Mutational analysis of a nanobody designed against a nickel-type superoxide dismutase maturation protease

Target sequence: MPGRRWRFAAFPMRIHGSSMLPLLPEGALVLAVPVSARTVLRVGDVVAARRPDRPQVELIKRISEIRAPGTYYLLGDNPLESTDSRHFGVVTQEHMTARVRWRYWPFPPRALS

Starting nanobody sequence: QVQLQESGGGLVQAGGSLRLSCAASGSIDSLSFVGWYRQAPGKQRELVAHSVGEDFPNYADSVKGRFTISRDNAKNTVYLQMNSLKPEDTAVYYCNAIGLSGGRTDKPYWGQGTQVTVSS

Here is the predicted structure of the unmutated complex.
């Protein structure tokens, strides 16, 4: 029984921090899929990305703007508690690690974009 | 479309066991997440066990070591084995699944629930 889950390698993530409030509070549980160089990303997508000036830091943000092919301006949904592209500029495709698709906790489950 | 139907609930004495089944009608090869939620009267629905693929089982602290989620792909069925049951486990149990489409439309599926009652 081959399934989409085996072929697309969906995986769970736990959310930390408050930058994506109200939708993703601390401890929220989400489904994500990996991003590759071929993945098409759109405005409104929620992504996991490495911070370009501190690549050891991974963060979860929303794509607010595509400024050039493969070049994204990322904002937190909670601007007062978010360090994002207002602080470190655009993020390129090579720093994108995952697209966050679905929150399954807290209740109720919701699509993220 | 996938439809989910729970079964296996009932009345059991504290310390007993039940196995809940969540049978899927239709193809389940698109299901990336399967989970069990429960809702006690007057409380919000809570996630008690889930699996993302076969590699990532996880449990609420209140059920760890007592509950086990599993899947039988040949039968298109997800199970929740519940051991060492307590009165606090009394609730309606709901099966939930999400299919992540190759496009961008995610498809949530819910069962209608099965009652579990644990008497002291």
């Amino acid at each position: 029984m081959p399934g989409r889950r085996w072929r697309f390698a969906a995986f769970p993530m736990r959310i930390h921090g408050s930058s994506m409030l109200p939708l993703l509070p601390e401890g929220a549980l989400v489904l994500a899929v990996p991003v590759s160089a071929r993945t098409v990303l759109r405005v409104g997508d929620v992504v996991a990305a490495r911070r370009p000036d501190r690549p050891q830091v991974e963060l979860i943000k929303r794509i607010s703007e595509i400024r050039a092919p493969g070049t994204y301006y990322l904002l937190g949904d909670n601007p007062l508690e978010s360090t994002d592209s207002r602080h470190f500029g655009v993020v390129t495709q090579e720093h994108m690690t995952a697209r966050v698709r679905w929150r399954y906790w807290p209740f109720p489950p919701r699509a993220l974009s | 479309q996938v439809q989910l139907q729970e079964s296996g609930g009932g009345l059991v004495q504290a310390g007993g066991s039940l196995r809940l089944s969540c049978a899927a009608s239709g193809s389940i090869d698109s299901l990336s997440f399967v989970g069990w939620y429960r809702q006690a009267p007057g409380k919000q629905r809570e996630l008690v066990a889930h699996s993302v693929g076969e590699d990532f089982p996880n449990y609420a602290d209140s059920v760890k070591g007592r509950f086990t989620i599993s899947r039988d792909n040949a039968k298109n069925t997800v199970y929740l084995q519940m051991n060492s049951l307590k009165p606090e486990d009394t609730a309606v149990y709901y099966c939930n699944a999400i299919g992540l489409s190759g496009g961008r439309t995610d498809k949530p599926y819910w069962g209608q629930g099965t009652q579990v009652t644990v008497s002291s």

The target is the nickel-type superoxide dismutase maturation protease of a Chloroflexota bacterium, or possibly one domain of it. Its site combines hydrophobic strand residues, including Phe11, Pro12, Leu31, Trp102 and Tyr104, with a charged patch formed by Arg42, Asp45, Arg99 and Arg101, and an adjoining N-terminal loop. Every structure and every verdict on binding here comes from prediction, not measurement. Each round mutates the parent sequence, meaning the best nanobody obtained so far.

Round 1 makes Ser32Gly and Phe33Tyr in CDR1, where Ser32 grazes target Ala10 and Phe33 rests against target Leu31 and Tyr104. The pair is predicted to impair binding severely. No reliable pose emerges, so new contacts cannot be assigned. A more flexible backbone or a hydroxyl in a hydrophobic contact could be responsible.

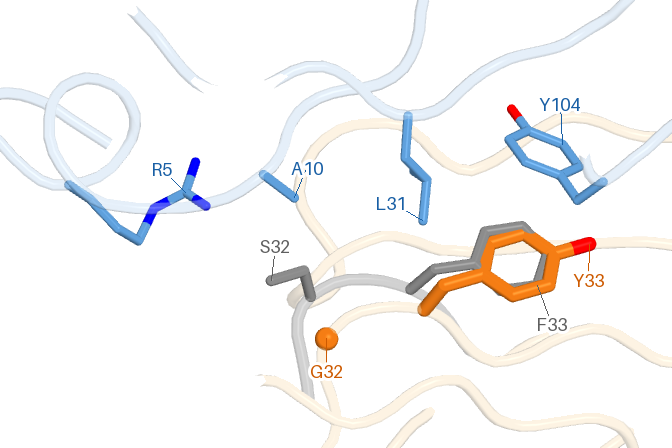
Ser32Gly and Phe33Tyr near target Ala10, Leu31 and Tyr104, with old side chains gray, new ones orange and target residues blue. Here and below, any dashes link polar atoms that lie close in one sampled model; the description keeps to bonds found in a majority of the models.

Round 2 introduces Val52Thr and Gly53Ser in CDR2. Val52 lies against target Phe11, Pro12 and Leu31, while Gly53 has no consistent partner. Predicted binding is essentially unchanged, and the parent sequence stays. In a shifted pose, both new residues hydrogen-bond to the target backbone at Ala10, and Ser53 also at Phe8, but Thr52 leaves Phe11. The polar gains may simply offset the lost packing.

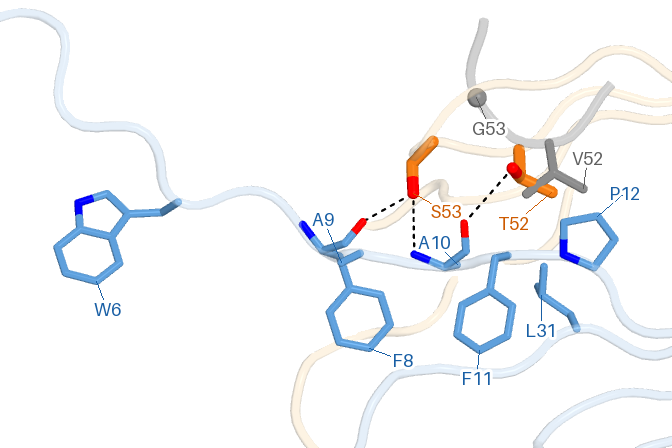
Val52Thr and Gly53Ser beside target Phe8, Ala10, Phe11, Pro12 and Leu31.

In round 3, Ser32Tyr alone replaces the serine that brushes target Ala10. This is predicted to impair binding greatly, and the nanobody cannot be placed with confidence. An aromatic ring is probably too bulky so close to the target's N-terminal loop.

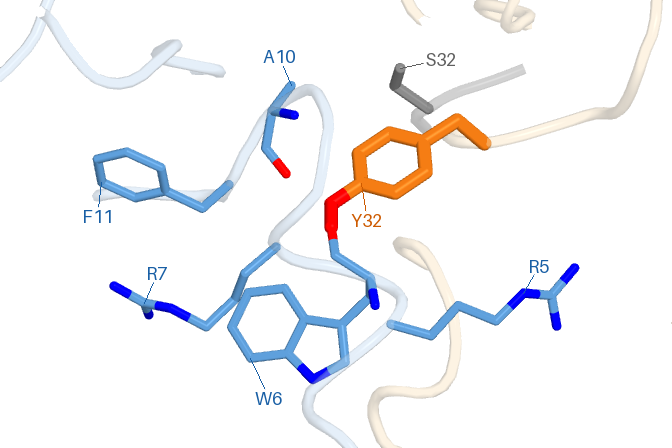
Ser32Tyr with target Trp6, Arg7, Ala10 and Phe11.

Round 4 combines Phe33Pro, at the contact with target Leu31 and Tyr104, and Phe56Tyr, at a position without a regular partner. A large impairment of binding is predicted, with no dependable pose. Proline removes an aromatic surface and constrains the backbone, which makes it the likelier cause, although neither mutation is tested alone.

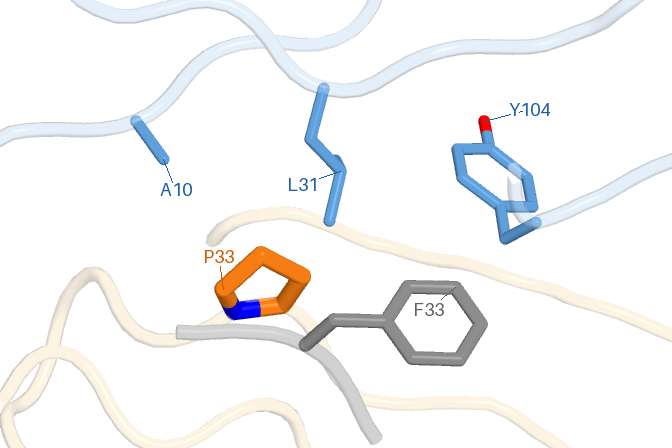
Phe33Pro facing target Ala10, Leu31 and Tyr104.

Gly53Leu, Gly102Ala and Asp106Thr make up round 5. Neither glycine steadily touches the target, whereas Asp106 in CDR3 forms a salt bridge with target Arg101 and leans on target Trp102. Together they are predicted to impair binding sharply, leaving the pose unresolved. Loss of the charge pair is one plausible reason, and reduced backbone freedom is another.

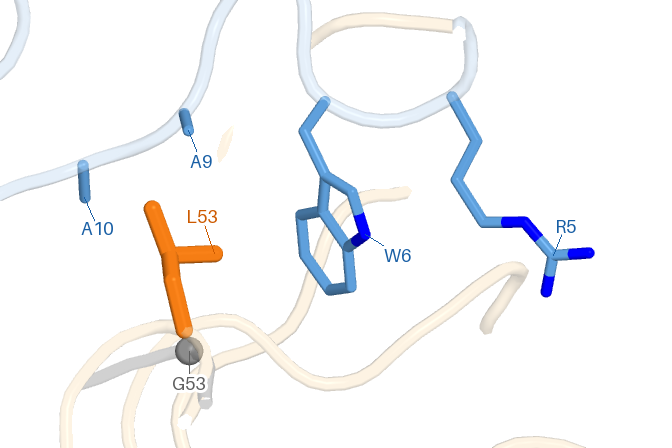
Gly53Leu near target Arg5, Trp6, Ala9 and Ala10.

Round 6 tests Gly53Glu, Leu100Ile and Ser101Leu. Gly53 lacks a stable contact, Leu100 sits against target Leu31 and Arg101, and Ser101 just reaches that arginine. The set is predicted to impair binding heavily and gives no trustworthy pose. Isoleucine's branch near the backbone may fit poorly, but the added charge or bulk at the other positions could matter equally.

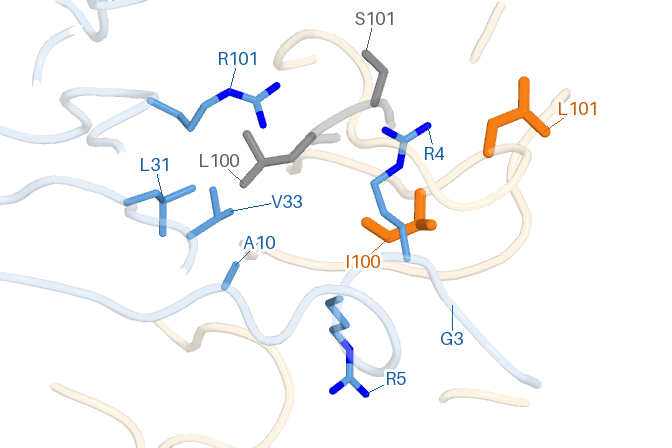
Leu100Ile and Ser101Leu, overlaid on the parent's pose, near target Ala10, Leu31 and Arg101.

Round 7 changes the same unengaged CDR2 glycine by itself, through Gly53Asn. The mutation is predicted to improve binding and enters the parent sequence. Asn53 hydrogen-bonds to the backbone of target Ala10, while framework Glu46 loses contact with target Trp105. The amide probably helps by securing the target's loop, here with the neighbouring valine intact, unlike in round 2.

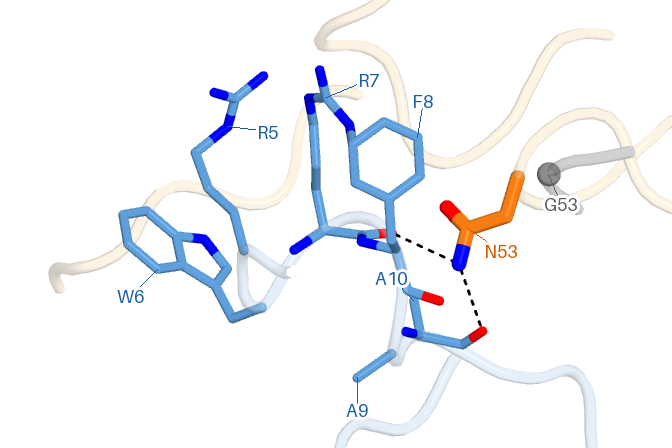
Gly53Asn alongside the target loop from Arg5 to Ala10.

In round 8, Asp29Ala removes a CDR1 carboxylate that has no persistent target contact. It is predicted to impair binding and is discarded. The nanobody adopts a different pose, in which Ala29 also lacks a partner, so the contacts do not explain the result.

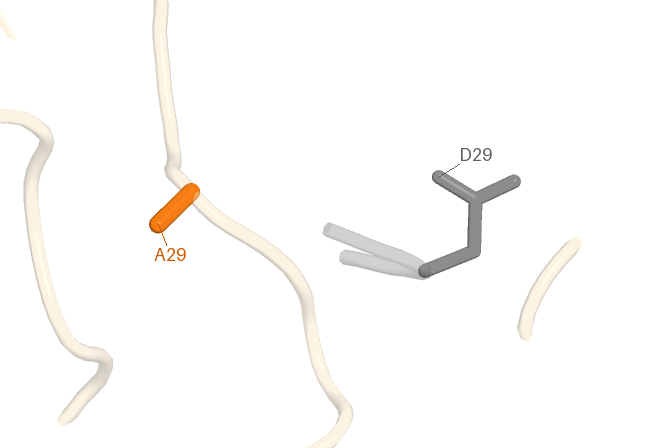
Asp29Ala, with the parent overlaid on the new pose and no target residue near enough to draw.

Round 9 brings Val52Phe, Leu100Phe and Ser101Gly. Val52 touches target Phe11, Pro12 and Leu31, Leu100 touches target Leu31 and Arg101, and the Ser101 backbone now hydrogen-bonds to that arginine. The prediction is a severe impairment of binding, without a credible pose. Two added rings may overcrowd the space around target Leu31, and glycine may loosen CDR3.

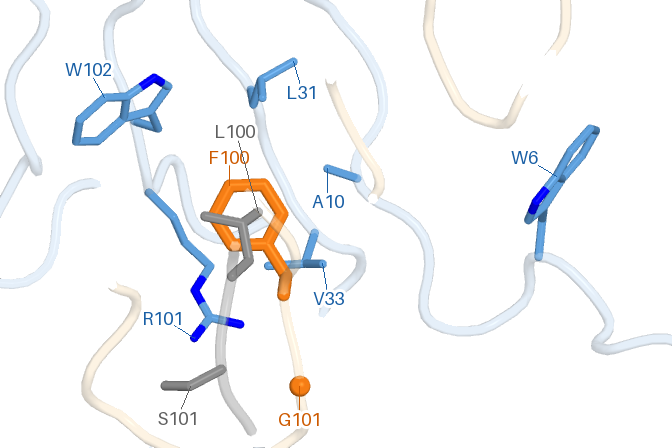
Leu100Phe and Ser101Gly with target Leu31, Val33, Arg101 and Trp102.

Round 10 applies Ser32Trp to a serine in light contact with target Ala10 and Leu31. This single mutation is predicted to impair binding strongly. Trp32 does lie against target Ala9 and Ala10, so added contact is no guarantee of benefit. As with tyrosine, accommodating the ring may disturb the surrounding fit.

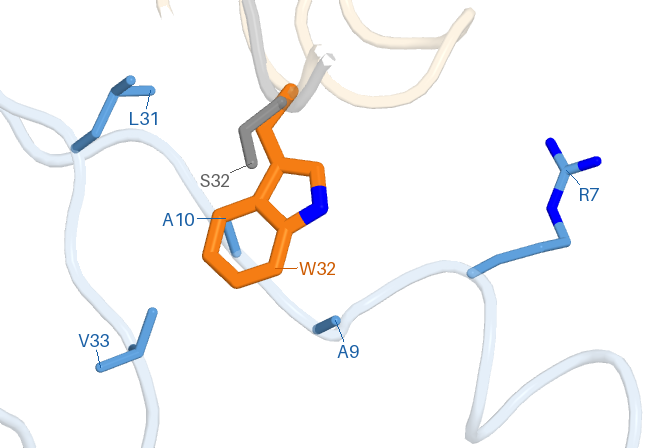
Ser32Trp beside target Ala9, Ala10 and Leu31.

Val52Asn, in round 11, puts an amide where valine meets target Phe11, Pro12 and Leu31. It is predicted to impair binding. Asn52 retains only Pro12 of these and hydrogen-bonds to the backbone of target Ala10, while binder Asn53 loses that bond. Binder Phe33 also parts from target Leu31 and Tyr104. New contacts from binder Val34 to target Tyr104 and binder His50 to target Leu29 apparently cannot compensate, suggesting that this patch suits a compact nonpolar residue.

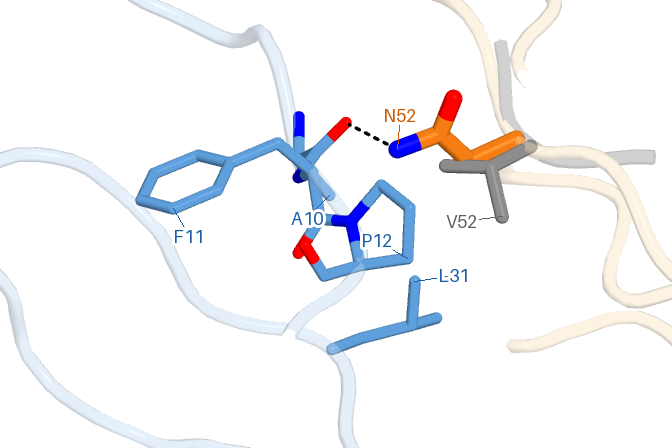
Val52Asn among target Ala10, Phe11, Pro12 and Leu31.

Round 12 joins Ser32Gln, Val52Trp and Asp106Trp. These replace, respectively, a light contact with target Ala10 and Leu31, the packing around target Pro12, and the salt bridge to target Arg101. They are predicted to impair binding drastically, and no pose is convincing. Every side chain grows and a charge disappears, so crowding and lost pairing are both possible causes.

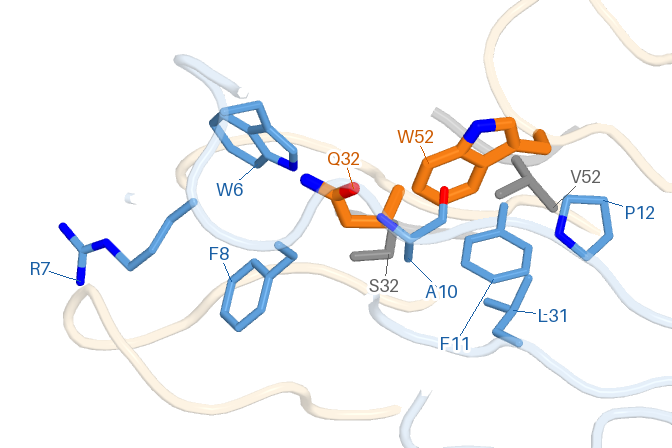
Ser32Gln and Val52Trp near target Ala10, Phe11, Pro12 and Leu31.

Round 13 pairs Ser32Asn with Pro108Glu. The serine skims target Ala10 and Leu31, and the CDR3 proline rests on target Trp102. The pair is predicted to improve binding, and both mutations are carried forward. Asn32 hydrogen-bonds to the backbone of target Phe8 and settles against Ala10, while Glu108 touches both Trp102 and Pro109 of the target. Elsewhere, binder Arg104 gains contact with target Arg99, and binder Gly103 loses a backbone hydrogen bond to target Arg101. A short amide may fit where rings do not, though either mutation could supply the gain.

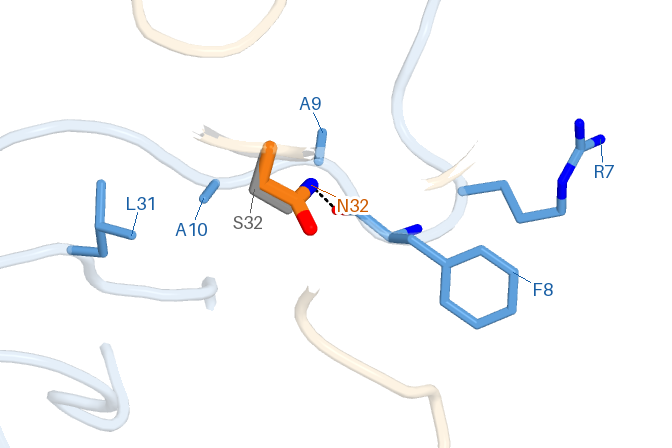
Ser32Asn next to target Phe8, Ala9, Ala10 and Leu31.

Round 14 introduces Glu54Gly, Asp55Arg and Gly102Pro. The two CDR2 acids have no steady partners, and Gly102 only brushes target Phe8. Predicted to improve binding, this variant becomes the parent sequence. Pro102 lies against target Arg7 and Phe8, whereas Gly54 and Arg55 merely graze target Trp6 and Met1, respectively. Binder Asp29 now meets target Arg5, and binder Asn53 contacts target Trp6 while moving its hydrogen bond from Ala10 to Phe8. Broader engagement of the N-terminal loop is the likely reason, but the individual contributions are unresolved.

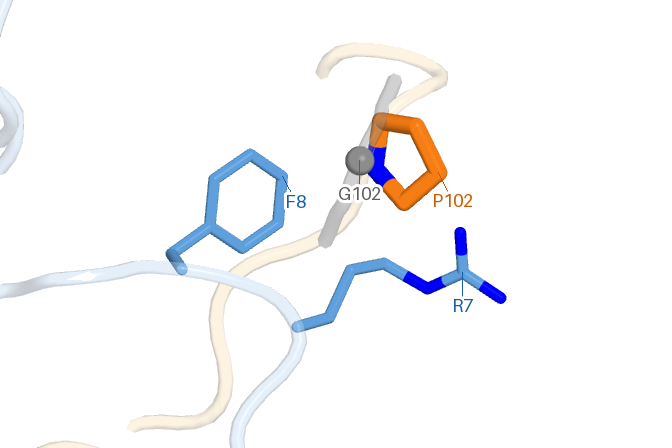
Gly102Pro with target Arg7 and Phe8.

In round 15 the mutations are Ser30Val, Pro102Met and Asp106Ala. Ser30 lightly touches target Arg5, Pro102 covers target Arg7 and Phe8, and Asp106 pairs with target Arg101. The combination is predicted to impair binding and is not retained. The pose shifts, leaving Val30 without a partner, while Met102 reaches target Gly3 and Trp6 and bonds through its backbone to target Arg99. Ala106 still touches target Trp102 but cannot form the salt bridge. That loss may contribute, as may the separation of binder Phe33 from target Tyr104.

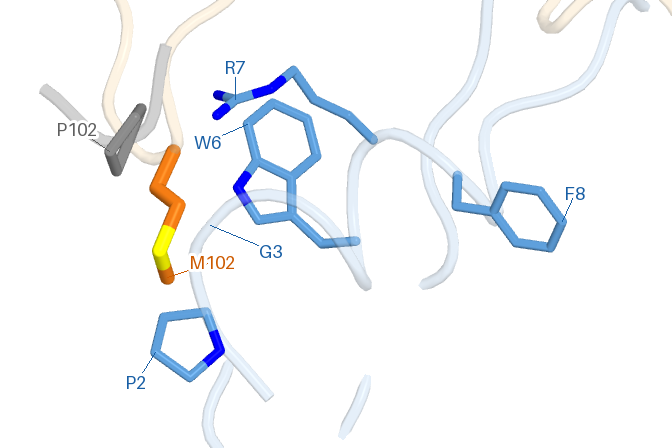
Pro102Met near target Gly3, Trp6, Arg7 and Phe8.

Round 16 makes Leu31Val, Asn53Leu and Arg104Trp. The binder's Leu31 grazes target Trp6, and Asn53 contacts target Trp6, Ala10 and the Phe8 backbone. Binder Arg104 forms a salt bridge with target Asp45 and a hydrogen bond to the target Val40 backbone, despite lying near target Arg42 and Arg99. The mutations are predicted to impair binding. Val31 has no stable contact, Leu53 scarcely reaches target Ala10, and Trp104 spreads over target Val40, Arg42, Asp45 and Arg99. Nonpolar packing seems a poor substitute for the lost polar bonds, although no mutation is isolated.

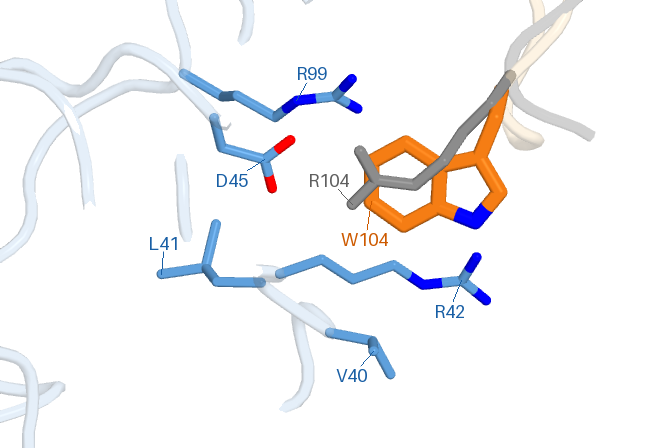
Arg104Trp among target Val40, Arg42, Asp45 and Arg99.

The best design is therefore that of round 14, carrying Ser32Asn, Gly53Asn, Glu54Gly, Asp55Arg, Gly102Pro and Pro108Glu. Together these are predicted to improve binding greatly over the start, and the interface is modelled with confidence.

Final nanobody sequence: QVQLQESGGGLVQAGGSLRLSCAASGSIDSLNFVGWYRQAPGKQRELVAHSVNGRFPNYADSVKGRFTISRDNAKNTVYLQMNSLKPEDTAVYYCNAIGLSPGRTDKEYWGQGTQVTVSS

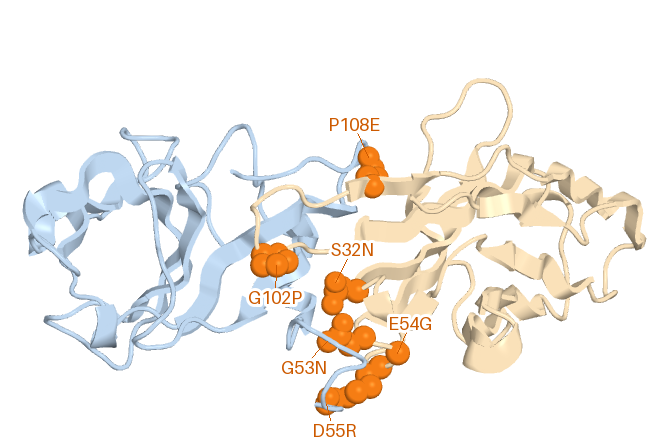
The whole final complex, with the target pale blue, the nanobody pale orange and side chains that differ from the start as orange spheres.

The predictions favor a binder that covers the target's hydrophobic strands with closely sized side chains. Binder Phe33, Val52, Ile98 and Leu100 surround target Leu31, and position 52 suits a small branched residue, with threonine tolerated alongside Ser53. Binder Tyr37, Leu47, His50 and Trp110 extend the interface over target Tyr104, Trp105 and Phe107, although they are never varied. At the charged patch, the favored designs keep an acid at binder position 106 opposite target Arg101 and an arginine at 104 opposite target Asp45.

Along the target's N-terminal loop, the predictions favor short polar side chains, most clearly asparagine at binder position 53. Binder Asn32 and Pro102 also lie against this loop but, like Glu108 near target Pro109, are supported only in combination with other mutations. Binder Asp29, which ultimately forms a salt bridge with target Arg5, appears worth keeping. The clearest things to avoid in the binder are large aromatic residues at position 32, asparagine at 52 and alanine at 29. With less certainty, the predictions also disfavor extra bulk at 52 or 100, replacing Phe33, and giving up either CDR3 salt bridge.